Researcher: The site on high mobility group protein dsp1 from Anaeramoeba ignava mixes exposed hydrophobic side chains with lysines and arginines, so a binder has to cover a greasy surface while accommodating positive charge. The starting point is a 68-residue minibinder.

Target: MSSSSNQKNLQKPKRPLSAFLIFCRENRETIKQQNPNMKMSELTKQLAEIWKSLTDEEKQIYQDQAQQLKNEYEIALRDYENQNN

Starting binder: SEEEVDKILSIIIDALEDIYQELLDEFEEAEEEGEEELLGITEEELMNIYVEIRVAVVEYVERLAAQQ

This is the structural model for those sequences.
């Protein structure tokens, strides 16, 4: 009896977010709340400037998250490639 | 409408993020092979280019919506 868990139609996984993009997603609302009159384009510039000012230790939190996403991506990519063989 | 503009922006931003991530993979590959000078930029410069493009796209679309 086949089940609905068949993964025969796996989609190519999206590339994982980099540490900078993770930082942006986690901090965008906080910076927006601190600067409510800031335009969305200015918010993006501010996030980039803050990222550049972080120490290596502060960046490490996001680099660890990016590495976890990369590991998950490699597994998903392997599974995707295997279905095509 | 404002909802349609937001949807279009989301689609464009997702595509820009995908392109940025693909370019990062190529940068890392070139770096591992000692060919990073062929790219002509650093990883930080690539991030800055992505930010500038994203800002320009958002500003342009916002200006078009404001001209309604």

Modeller: The structures and binding effects here all come from computation, not measurement. The binder's first helix lies against target Arg15 through Arg25, while its third helix meets target Phe20, Leu21 and the helix running from Met40 to Lys52. Each mutant is built on the working design, meaning the best one so far.

Researcher: Take the claim that the D25W, V51D mutant is a better predicted binder than the starting design. Agree or disagree?

Modeller: Disagree; it is predicted to bind worse. Binder Asp25 forms a salt bridge with target Arg15, and binder Val51 rests against target Phe20 and Ala48. The mutant has no reliable placement. Losing the bridge or pushing a charge into a nonpolar patch could each be responsible.

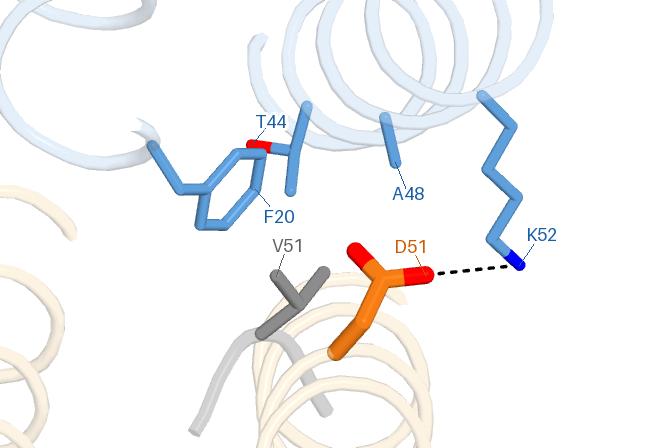
V51D near target Phe20, Thr44, Ala48 and Lys52, with the old side chain gray, the new one orange and target residues blue. In every panel, a dashed line is a polar contact in that particular model; the text counts only contacts that most of the models share.

Researcher: What does E22K do to affinity?

Modeller: It raises predicted affinity, and the mutant becomes the working design. Both glutamate and lysine at this first-helix position lie against target Arg15. The contacts don't explain the gain, especially as lysine brings like charges together.

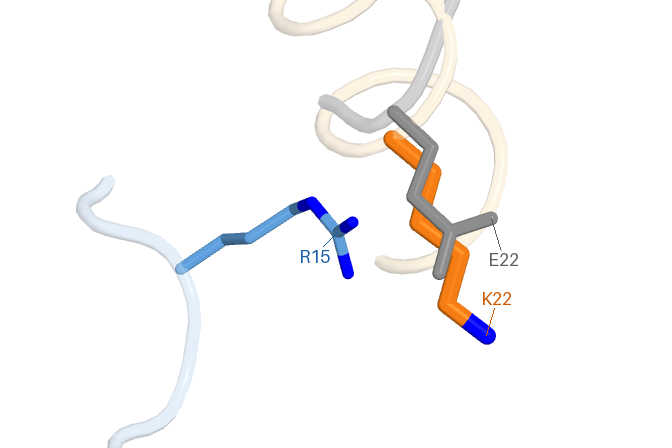
E22K beside target Arg15.

Researcher: Say whether E17F with V51I raises binding.

Modeller: It doesn't; predicted binding falls sharply, and the arrangement of the complex becomes uncertain. Binder Glu17 touches target Leu21 and forms a salt bridge with Arg25, which phenylalanine cannot make. Isoleucine at binder position 51 may also crowd target Phe20 and Ala48.

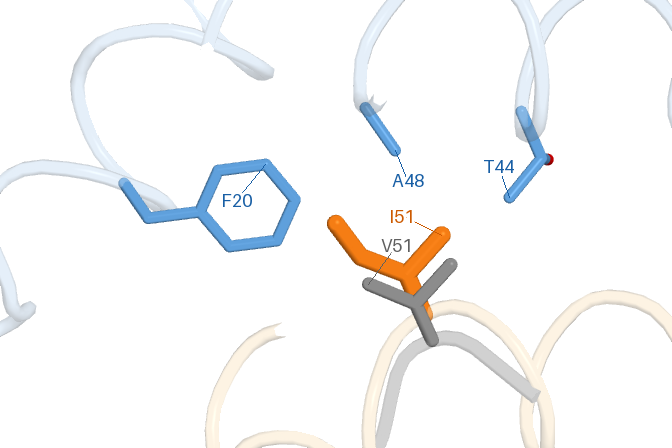
V51I laid onto the earlier design's pose, with target Phe20, Thr44 and Ala48.

Researcher: Do E28R and M47R confer improved recognition of the target?

Modeller: Yes, modelled recognition improves, and both are carried forward. On the binder's third helix, Arg47 keeps methionine's contacts with target Phe20 and Trp51, but not Lys52. Binder Asn48 loses its hydrogen bond to that lysine, and binder position 28 gives up its salt bridge to target Lys70. Arginine's flat, charged end often suits aromatic rings, which might offset these losses, but neither mutation can be credited alone.

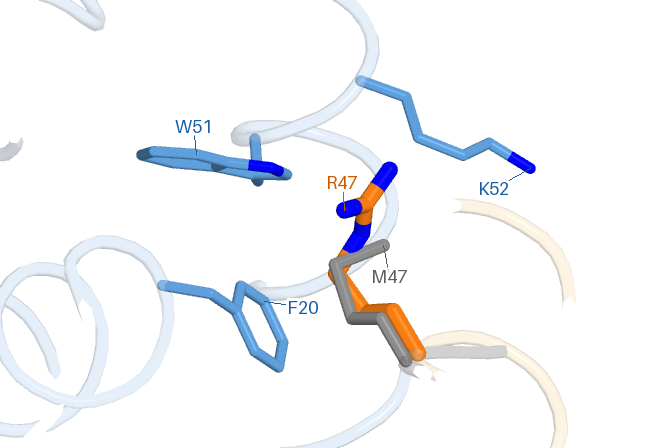
M47R with target Phe20, Trp51 and Lys52.

Researcher: Relative to the working design, would K22Q with E59D be expected to raise or lower binding?

Modeller: Lower it, most likely by a lot. Binder Gln22 still touches target Arg15. On the third helix, the shorter Asp59 hydrogen-bonds to target Ser41 but loses glutamate's salt bridge to Lys45. Binder Val55 gains contact with Ser41, while binder Glu62 loses its hydrogen bonds to that serine and its contact with target Lys39. The disturbed polar network is a plausible cause.

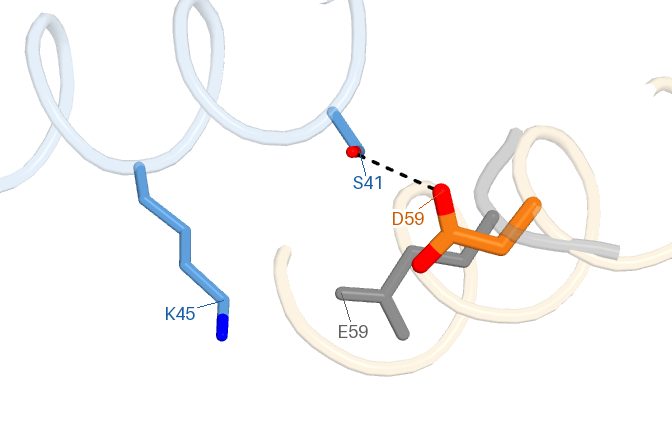
E59D with target Ser41 and Lys45.

Researcher: What is the net effect on binding of Y20L with E62I?

Modeller: A large predicted loss, with no dependable bound structure. In the working design, binder Tyr20 lies against target Leu21, and binder Glu62 hydrogen-bonds to the backbone of target Met40 and Ser41 and to the serine side chain. Isoleucine cannot make those bonds, and leucine lacks tyrosine's broad ring, so either could matter.

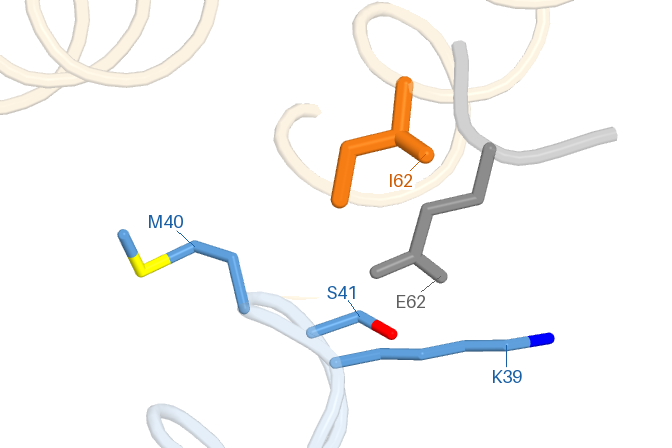
E62I with target Lys39, Met40 and Ser41.

Researcher: Suppose I claim that K22E with R54G makes a better predicted binder. Do you agree?

Modeller: No, it is predicted to bind far worse, and its position on the target is unresolved. K22E reverses the earlier favorable mutation beside target Arg15. R54G removes a like-charge pairing with target Arg28, but also the side chain touching target Thr44, and glycine may loosen the binder's third helix.

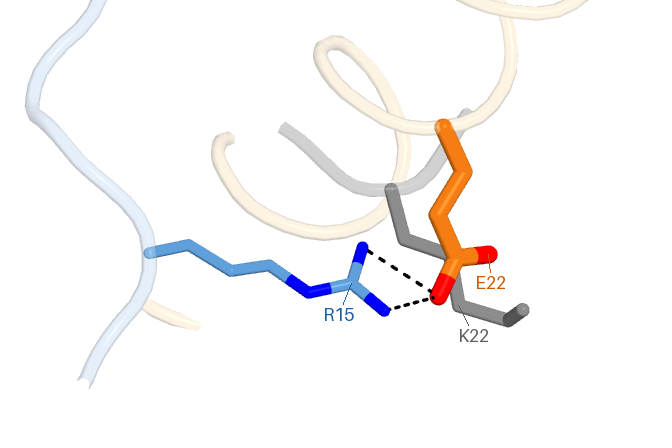
K22E beside target Arg15.

Researcher: What does Y20I alone do to affinity?

Modeller: It greatly lowers computed affinity, leaving no trustworthy pose. This isolates binder Tyr20. Its ring probably covers target Leu21 in a way that a smaller, branched side chain cannot, which also fits the result for the mutant containing Y20L.

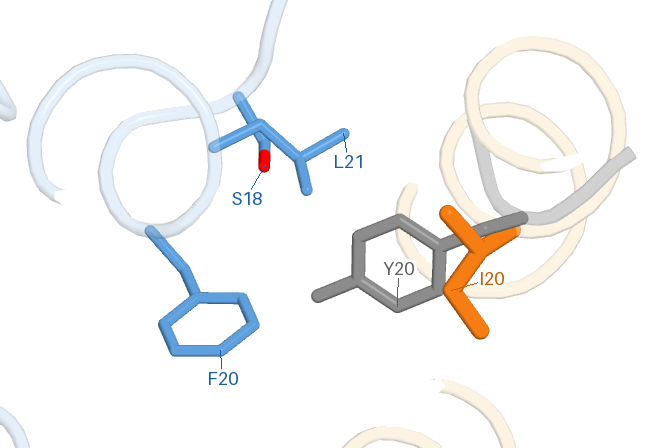
Y20I with target Ser18, Phe20 and Leu21.

Researcher: Say whether Q21L with R54K raises binding.

Modeller: It does in the prediction, and both join the working design. Binder Gln21 hydrogen-bonds to the backbone of target Pro16 and Ser18 and touches Leu17 and Leu21. Leucine trades those bonds for broader contact along target Arg15, Pro16, Leu17, Ser18 and Leu21. Binder Lys54 still meets target Thr44, without arginine's close approach to target Arg28. Better packing, less repulsion or both may account for the gain.

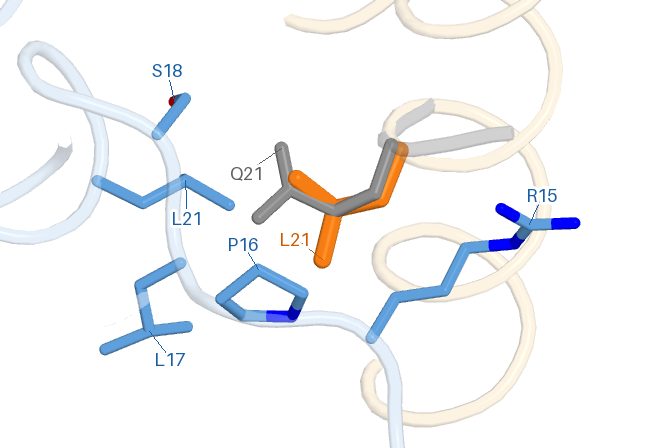
Q21L with target Arg15, Pro16, Leu17, Ser18 and Leu21.

Researcher: Does Y50L with E62Q improve recognition?

Modeller: No, predicted recognition is much worse. Binder Tyr50 sits against target Phe20 and Leu21, which leucine only grazes. Binder Gln62 just brushes target Met40, without glutamate's hydrogen bonds. A hydrophobic contact and a polar one fade together, so their effects can't be separated.

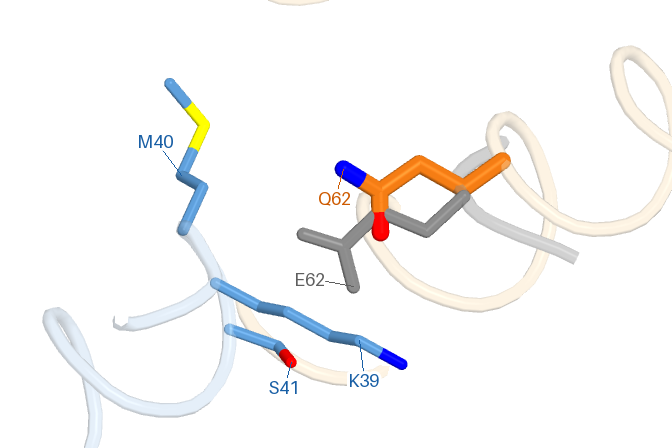
E62Q with target Lys39, Met40 and Ser41.

Researcher: Would L9M be expected to raise or lower binding?

Modeller: Neither; predicted binding is about the same. Leu9, on the binder's first helix, has no consistent target contact. Methionine reaches target Met40, but the added contact brings no evident benefit, and Leu9 stays.

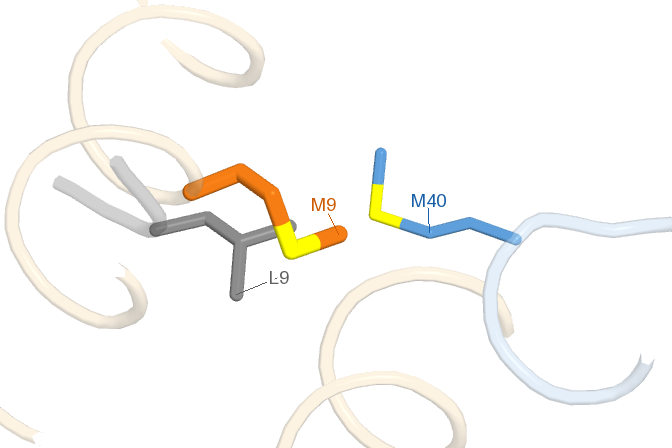
L9M beside target Met40.

Researcher: What is the net effect of adding E17R and V58N to the working design?

Modeller: A heavy loss in computed binding, and no clear docking arrangement. E17R replaces the acidic partner of target Arg25 with another positive charge. V58N puts a polar amide where valine rests against target Met40 and Ser41. Either mismatch could contribute.

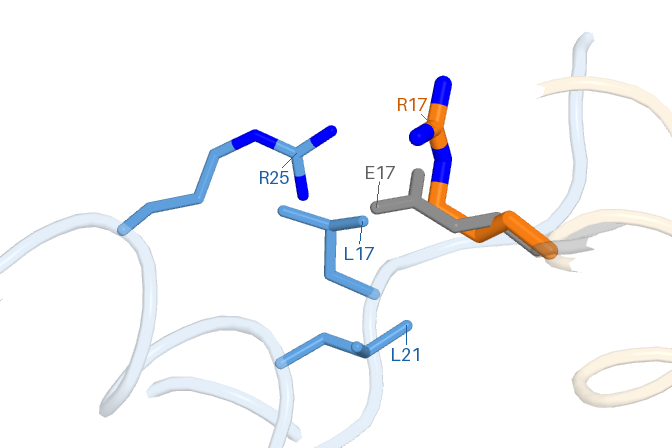
E17R laid onto the earlier design's pose, with target Leu17, Leu21 and Arg25.

Researcher: The claim is that E17Q with R47F gives a better predicted binder. Agree or disagree?

Modeller: Disagree; it is modelled as a worse one. Binder Gln17 still touches target Leu21 but loses the salt bridge to Arg25. Binder Phe47 keeps the contacts with target Phe20 and Trp51 and adds Lys52. The missing bridge is a reasonable suspect, though removing the charge at position 47 may also count.

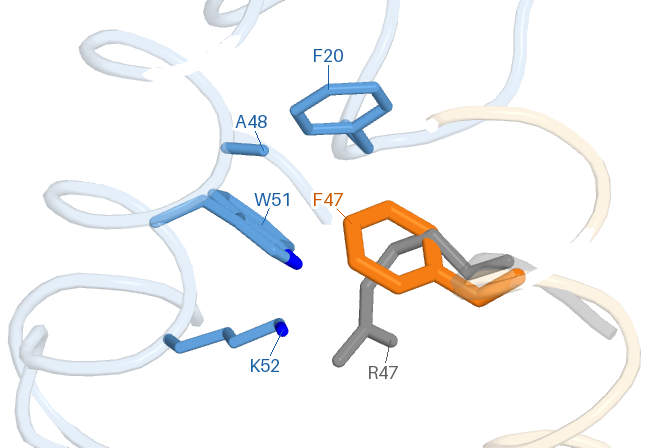
R47F with target Phe20, Ala48, Trp51 and Lys52.

Researcher: What does E45Q do to affinity?

Modeller: Nothing meaningful; predicted affinity holds steady. Neither side chain at this third-helix position makes lasting contact with the target, which probably explains the indifference. The working design keeps Glu45.

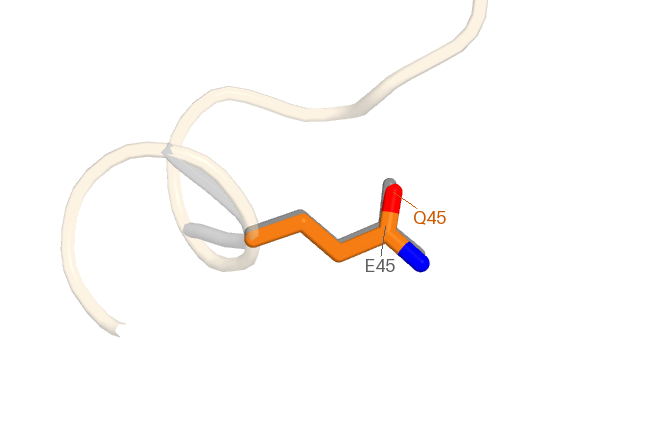
E45Q, with no target residue close enough to be drawn.

Researcher: Tell me whether V51Q with V55L raises binding.

Modeller: It doesn't; expected binding drops steeply, and the mutant can't be placed with confidence. Binder Val51 fits against target Phe20 and Ala48, and binder Val55 against Thr44 and Lys45. The helices may approach too closely here for longer side chains, and glutamine also brings polarity to a nonpolar spot.

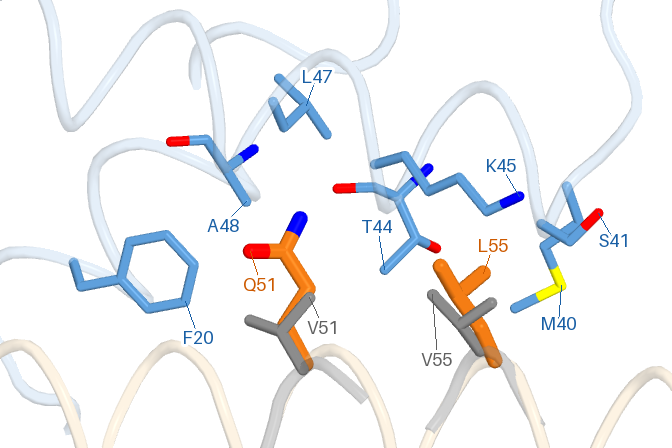
V55L and V51Q laid onto the earlier design's pose, with target residues including Phe20, Thr44, Lys45 and Ala48.

Researcher: Does Y50M confer improved recognition?

Modeller: No, modelled recognition worsens greatly, with no settled binding mode. Methionine is hydrophobic, as is the leucine in Y50L, so greasiness alone seems insufficient. Target Phe20 and Leu21 appear to suit the broad, rigid ring of binder Tyr50.

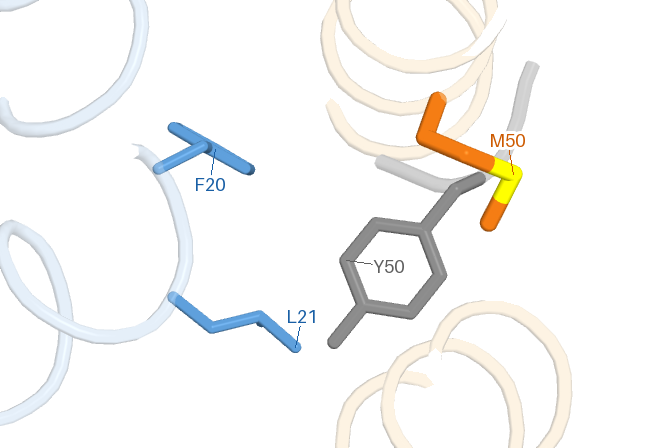
Y50M with target Phe20 and Leu21.

Researcher: Against the working design, should E62F raise or lower binding?

Modeller: It is expected to lower it severely, and the bound geometry is uncertain. Binder Glu62 meets target Met40 and Ser41 at the start of a helix, where exposed backbone NH groups welcome a carboxylate. Phenylalanine cannot take that role. The same reading fits the mutants with nonpolar isoleucine or uncharged glutamine here.

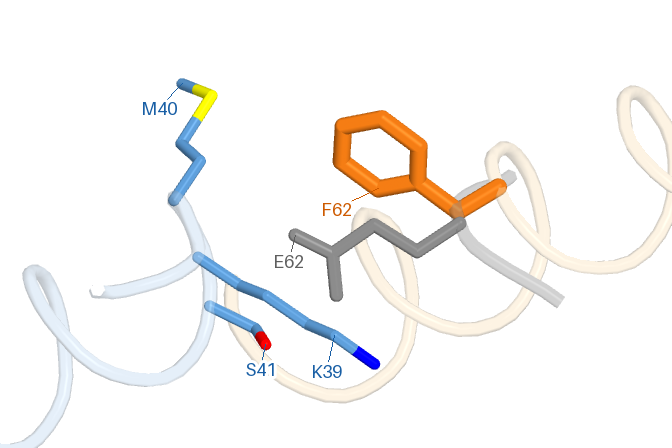
E62F laid onto the earlier design's pose, with target Lys39, Met40 and Ser41.

Researcher: What is the net effect on binding of E32R?

Modeller: Essentially none is predicted, so Glu32 stays. This residue on the binder's first helix has no stable target contact. Arginine comes near target Lys70, but the like charges seem to cost little, perhaps because water screens them at the edge of the interface.

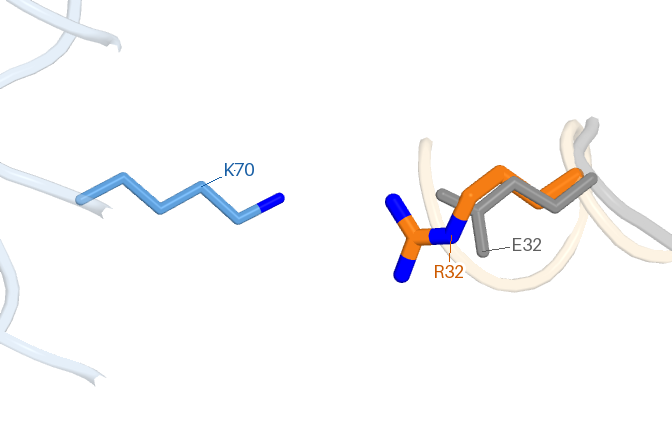
E32R near target Lys70.

Researcher: Consider the claim that E17W with L21E makes a better predicted binder. Agree or disagree?

Modeller: Disagree; it is computed to bind far worse, with no convincing pose. Tryptophan cannot replace the salt bridge from binder Glu17 to target Arg25. L21E places a charge where the binder's leucine lies along target Arg15 through Ser18 and against the target's own Leu21. Both changes may hurt.

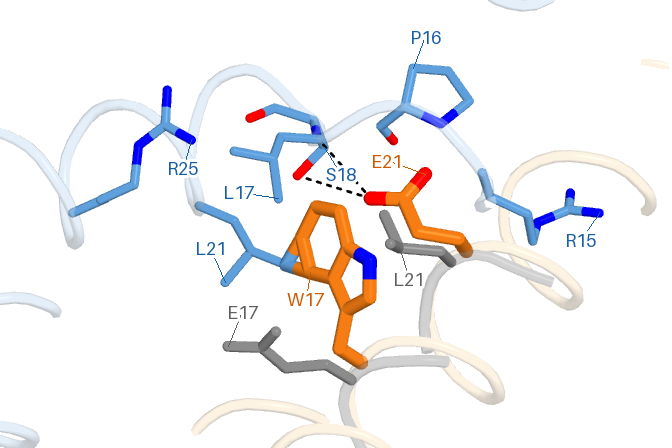
L21E and E17W with target Arg15, Pro16, Leu17, Ser18, Leu21 and Arg25.

Researcher: Which design is best overall?

Modeller: The one carrying Q21L, E22K, E28R, M47R and R54K. It is predicted to bind far better than the start, and its interface is modelled with confidence.

Final binder: SEEEVDKILSIIIDALEDIYLKLLDEFREAEEEGEEELLGITEEELRNIYVEIKVAVVEYVERLAAQQ

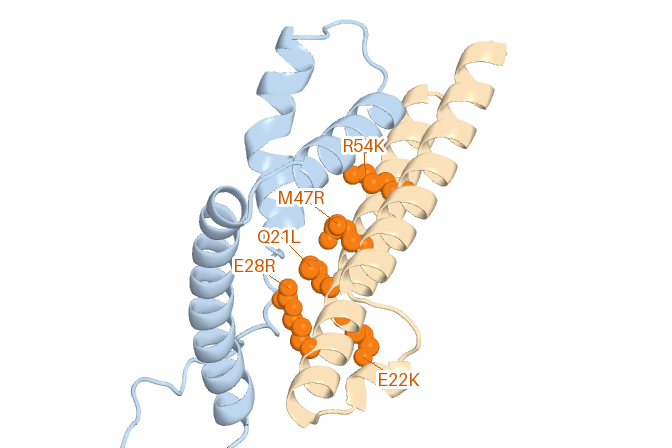
The whole final complex, with the target pale blue, the binder pale orange and the side chains that differ from the start as orange spheres.

Researcher: What does this target want from a binder?

Modeller: The predictions favor aromatic cover for its hydrophobic center, with binder Tyr20 against target Leu21 and Tyr50 against both Phe20 and Leu21. Single mutations support both tyrosines, as well as Glu62 at the start of the target's Met40 helix. They also favor lysine over glutamate at binder position 22, for no clear structural reason.

The evidence from paired mutations is less specific. It favors leucine at binder position 21 along the target's loop, arginine at 47 beside the aromatic rings, lysine at 54, and compact valines at 51, 55 and 58. It also favors acidic partners for the surrounding charges: binder Glu17 for target Arg25, Asp25 for Arg15, and Glu59 for Lys45. The bridge to target Lys70 appears dispensable, and the mutations at binder positions 9, 32 and 45 make little difference.

The predictions argue against swapping the tyrosines for aliphatic side chains, putting bulk or polarity in place of the valines, and removing or shortening the glutamates that reach target Arg25, Lys45 and the backbone at Met40 and Ser41.